Reshaping a minibinder against a GRF-type domain-containing protein

The surface our binder covers is the exposed side of a helix, with a nearby strand and loops, offering hydrophobic patches among charged side chains. It belongs to a GRF-type domain-containing protein from the Panicoideae grasses. Every structure and binding effect here is computed, and nothing has been measured.

The target sequence is: MPSSSSSSLLSSSNTASAELPLIPCKLCNGVVIERVSKQPETTSRKFYRCRAKKTDGSQCDFFHWQASYAVLLIKDGEMKKKLSNLELVMEELDNVKKSMKATMVEIEENKKSTAAALKLFHIIQLFHH

The starting minibinder, 63 residues long, is: MRRLTDAEVRRRFREATGIPDAEVSDEAIAILAGVVNTPGIERDTEDLPPEERRLFRELLRRV

At the outset, the binder's second helix lays A28, I31 and L32 against target I74. Binder D44 and D47 form salt bridges with target R45, while L48, E52 and F56 cover target A67, S68 and V71 between them. We compare each step with the baseline, the best design so far.

We begin with E52→Q, which leaves predicted binding about the same. In the binder's fourth helix, glutamine keeps glutamate's contact with target V71 but gives up the salt bridge to K75. That bridge seems dispensable, although a new hydrogen bond from binder S25 to target E78 may compensate. The baseline stays.

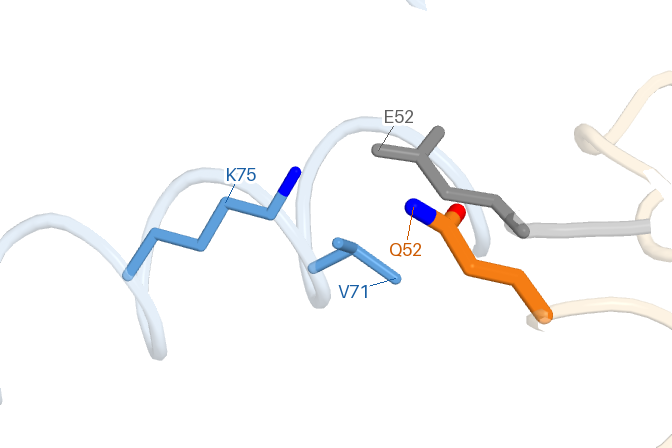
E52→Q beside target V71 and K75, with the old side chain gray, the new one orange and target residues blue. Only one of the repeated predictions is pictured each time, with dashes for its possible hydrogen bonds; the description keeps to bonds found in a majority of the models.

Next come E23→Y, S25→N, D47→E and L48→F together, for a large predicted loss. Among these loop residues, E23 only grazes target E78 and S25 has no steady partner, whereas D47 pairs with target R45 and L48 rests on A67 and S68. The variant cannot be placed reliably, and we cannot single out a cause.

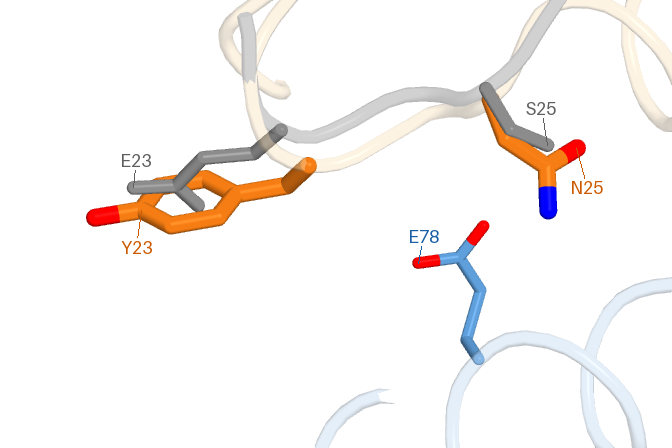
E23→Y and S25→N near target E78, overlaid on the baseline pose.

The combination A28→G, I41→T, R43→Y and E52→R comes out far behind in the prediction, again without a dependable pose. In the baseline, A28 touches target I74, I41 brushes Q66 and A67, and R43 hydrogen-bonds to the T43 backbone. Glycine could loosen the second helix, and arginine at 52 could repel target K75, but neither idea is tested alone.

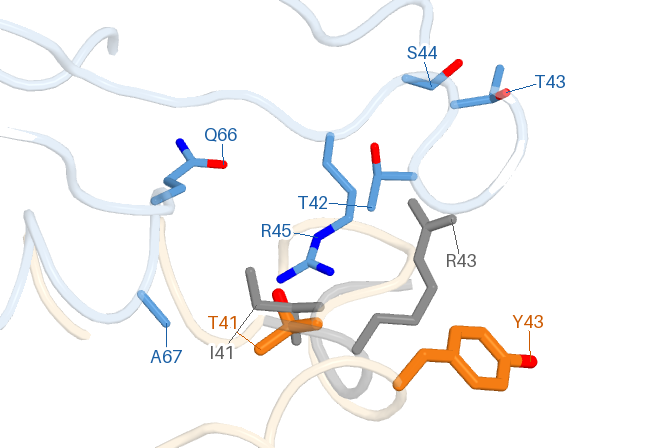
R43→Y and I41→T by target T43, R45, Q66 and A67, overlaid on the baseline pose.

With A22→D, G34→R, V35→L and E52→V, the prediction is essentially level. In the second helix, R34 reaches target E19 and bonds to its backbone, while position 35 trades target L20 for Q66 and A70, keeping A67. Meanwhile, position 22 loses its faint touch on target K81, and V52 lacks the K75 bridge and hardly meets V71. Gains and losses may cancel, and we keep the baseline.

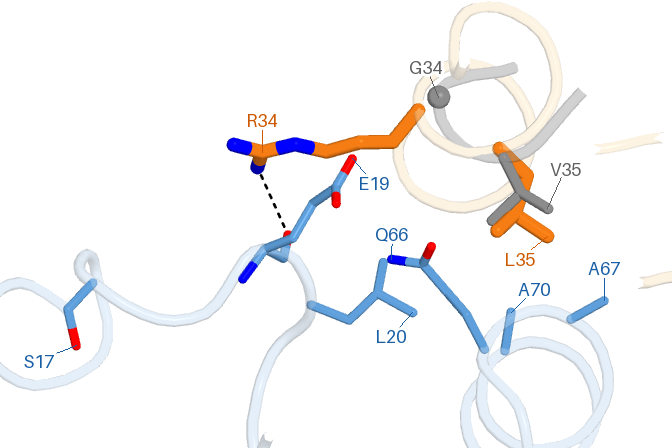
V35→L and G34→R among target E19, L20, Q66, A67 and A70.

D47→N makes a poorer predicted binder. Asparagine is nearly the same shape as aspartate but uncharged, so it cannot keep this loop's salt bridge to target R45. The pose becomes uncertain, suggesting that the charge helps position the binder.

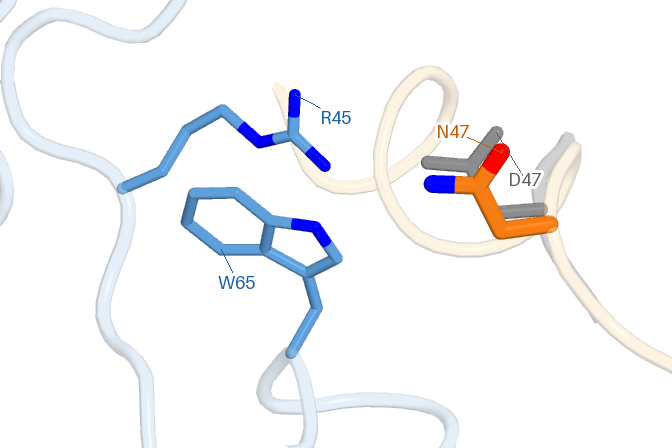
D47→N beside target R45 and W65.

Now A28→S gives a large predicted gain. Serine keeps alanine's contact with target I74, and its hydroxyl adds a hydrogen bond to E78. Nearby, binder S25 engages E78 through both backbone and side chain, and settles against K81. A small donor seems to suit this spot, where a hydrophobic patch meets a carboxylate. This design becomes the baseline.

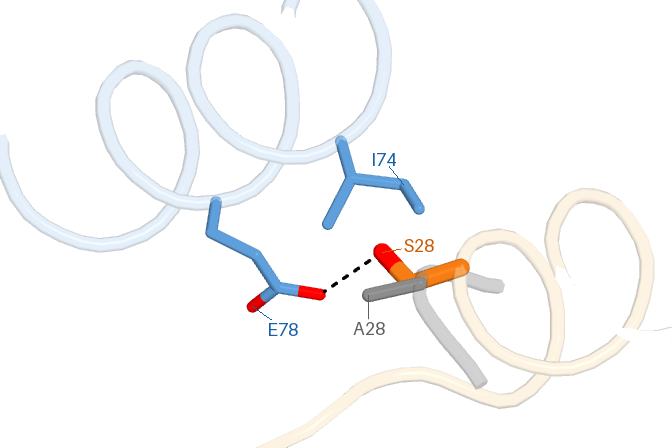
A28→S against target I74 and E78.

One residue earlier in that helix, E27→W brings a predicted loss. Tryptophan lies against target P21, I23 and L73 and bonds to the L73 backbone, but glutamate's salt bridge to K81 is gone. Binder S25 also leaves K81, and D44 loses its bond to the target's A67 backbone. The new packing apparently does not repay these changes.

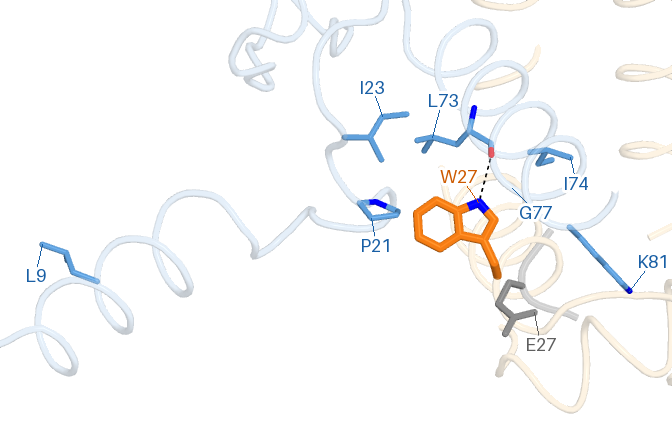
E27→W among target P21, I23, L73 and K81.

Taken together, E27→D, I31→K, A33→S and D44→E yield a much poorer predicted binder with no trustworthy pose. The acids at 27 and 44, partners of target K81 and R45, change length, while position 33 has no regular contact. Lysine at 31 is a plausible culprit, bringing charge where isoleucine covers target A70, L73 and I74, but it is not isolated.

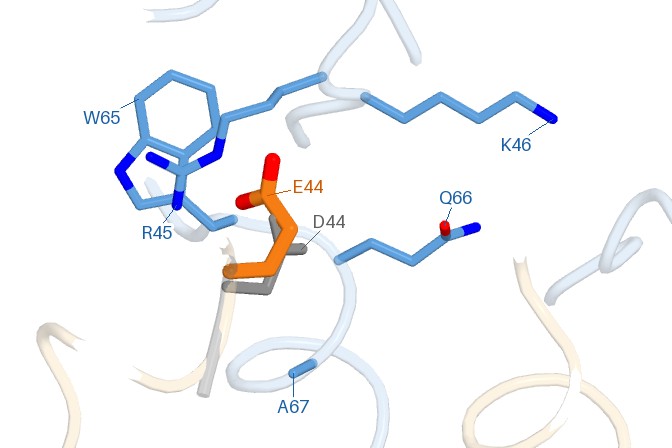
D44→E near target R45, Q66 and A67, overlaid on the baseline pose.

The set E27→M, G34→N, D44→W and E52→Q comes out ahead in the prediction. The pose shifts, and M27 meets target L9 in place of K81. Where glycine had no steady contact, N34 rests on target L20 and hydrogen-bonds to Q66 and the A18 backbone. In the third helix, W44 gives up aspartate's salt bridge and its bonds to the target's Q66 and A67 backbone, instead lying against T42 and R45 and bonding to R45 through its own backbone. Q52 keeps target V71, and binder T38 gains a bond to Q66.

So packing and neutral hydrogen bonds can apparently replace some salt bridges, although no single substitution earns the credit. We carry all four into the new baseline.

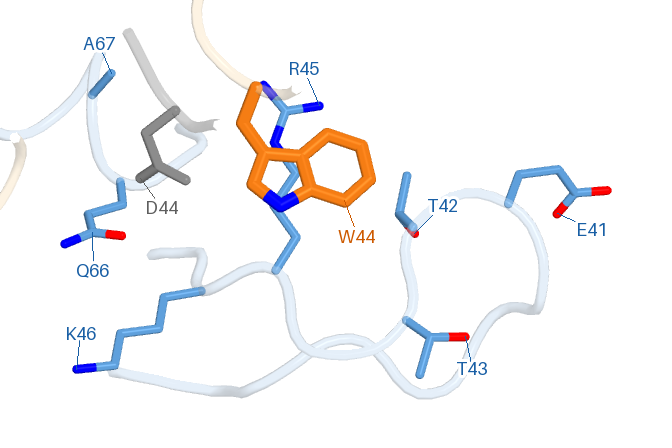
D44→W by target T42, R45, Q66 and A67.

On its own, I41→T produces a large predicted loss and leaves the binder's placement unresolved. This third-helix isoleucine only skims target Q66, so the contacts do not explain the result. Perhaps its hydrophobic bulk supports the binder's own fold.

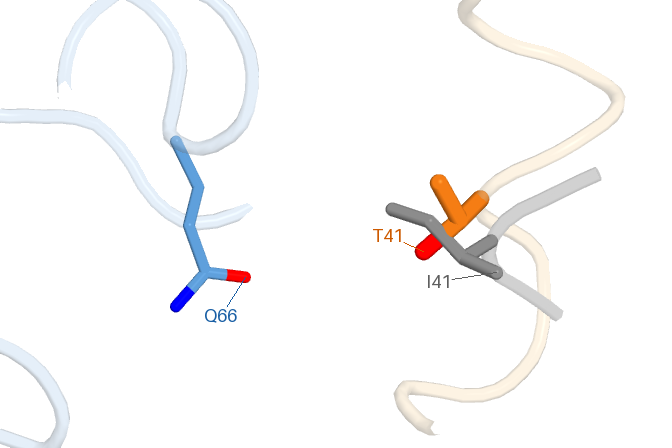
I41→T near target Q66.

R3→Q makes no appreciable difference to predicted binding. Near the binder's amino terminus, arginine has no lasting target contact, and glutamine merely grazes target S17. The position looks peripheral, and the baseline is unchanged.

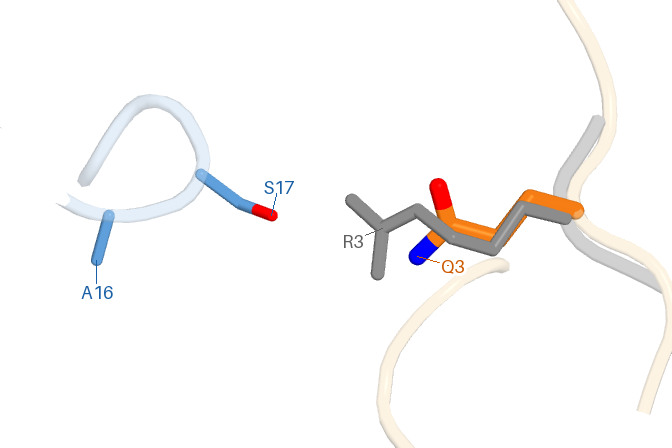
R3→Q near target A16 and S17.

With S28→M, the design falls far behind in the prediction. The pose moves, and methionine lands on target E92, away from I74 and E78. Binder S25 loses its bonds to E78, and F56 leaves target A67. Since both alanine and serine fit here, methionine is probably too long, besides lacking the hydroxyl.

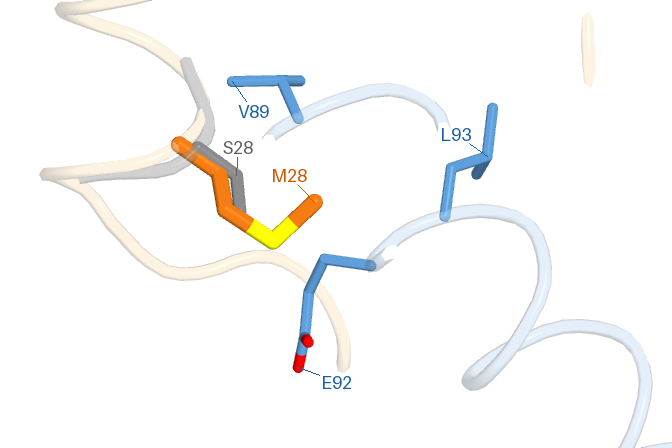
S28→M near target V89, E92 and L93, with the baseline binder overlaid on the new pose.

For L48→Y, the outcome is a predicted loss. This loop position keeps target A67 but exchanges S68 for W65, and binder W44 loses its backbone bond to target R45. The larger ring may disturb its neighbors, despite added packing from binder V35 and D47.

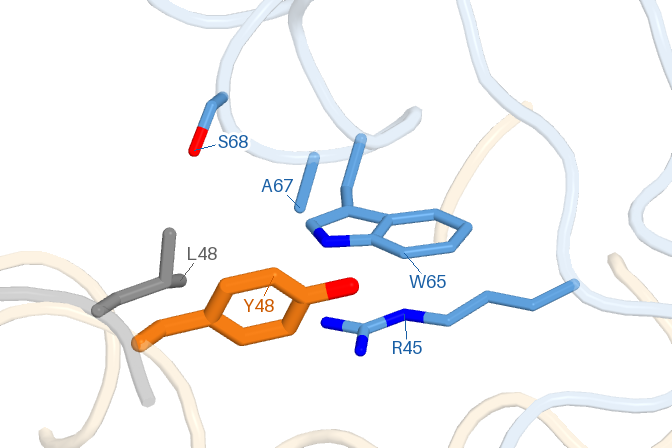
L48→Y among target R45, W65, A67 and S68.

Combining M27→Q, I31→M, L32→I and Q52→Y makes a far poorer predicted binder, with no convincing pose. In the baseline, M27 touches target L9, I31 covers L20, A70, L73 and I74, L32 also meets I74, and Q52 sits on V71. Reshaping so much packing at once may spoil the fit, but we cannot apportion the effect.

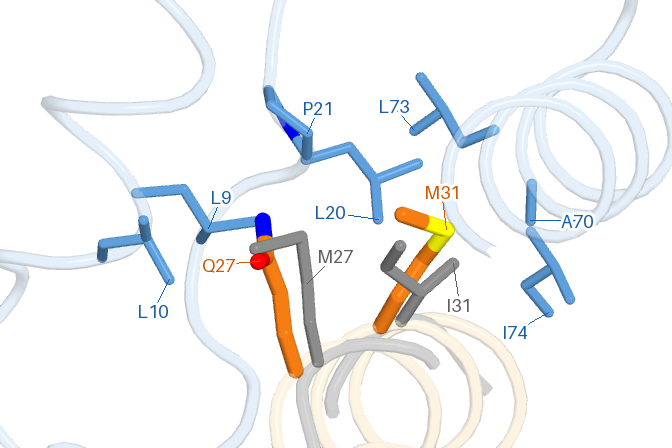
I31→M and M27→Q by target L9, L20, A70, L73 and I74, overlaid on the baseline pose.

A large predicted loss follows D47→G. Glycine removes the carboxylate that pairs with target R45 and may also loosen the loop. As with asparagine, no clear pose emerges, which again points to the charge.

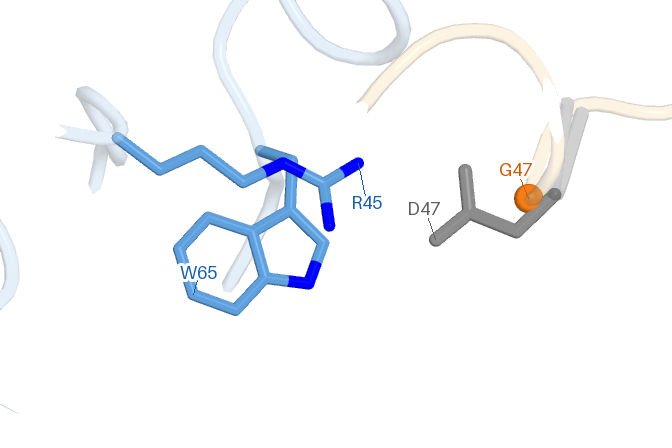
D47→G near target R45 and W65, overlaid on the baseline pose.

N34→W comes out well behind in the prediction, a large loss with no reliable placement. Asparagine fits against target L20 while bonding to A18 and Q66. Glycine and flexible arginine are both accommodated in earlier designs, so the rigid indole may crowd this site while failing to replace those bonds.

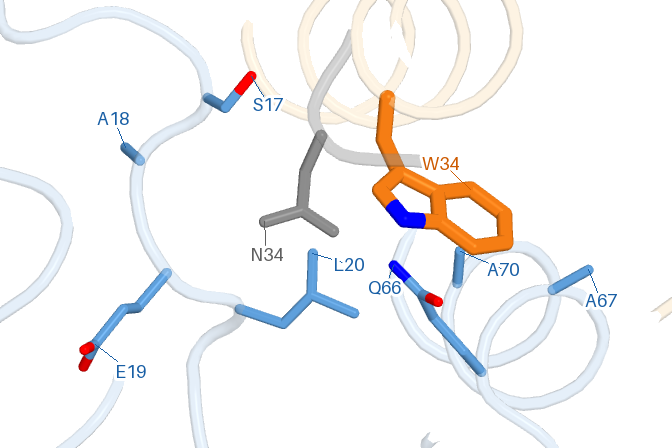
N34→W among target A18, L20 and Q66, overlaid on the baseline pose.

The best design overall therefore carries A28→S together with E27→M, G34→N, D44→W and E52→Q. It is a far better predicted binder than the start, and its modelled interface is a confident one.

Its sequence is: MRRLTDAEVRRRFREATGIPDAEVSDMSIAILANVVNTPGIERWTEDLPPEQRRLFRELLRRV

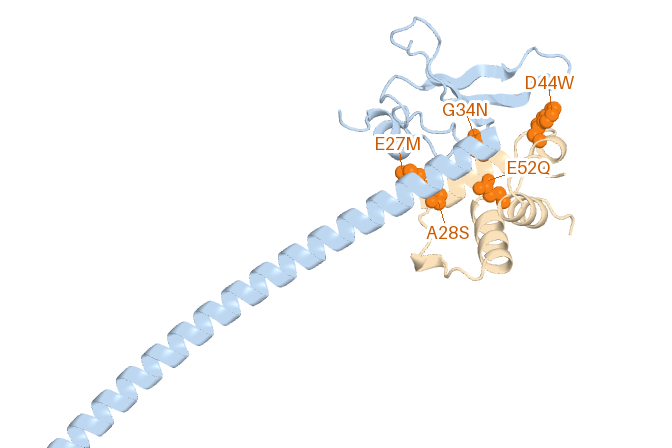
The whole final complex, with the target pale blue, the binder pale orange and the side chains that differ from the start as orange spheres.

What does this target want? The predictions most clearly favor a small hydrogen-bond donor at binder position 28, working with S25 on target E78, and aspartate at 47 facing target R45. They favor keeping the hydrophobic contacts of binder I31 and L32 on target I74, and of V35, L48 and F56 around A67, though only L48 is tested alone. Binder I41 is also worth keeping despite its slight contact.

With less certainty, because they arrive together, the predictions favor methionine at 27 against target L9, asparagine at 34 between A18 and Q66, and tryptophan at 44 against T42 and R45. Position 52 can touch target V71 without being charged. They argue against removing the charge at 47, against threonine at 41, and against extra bulk in the form of methionine at 28, tryptophan at 27 or 34, or tyrosine at 48.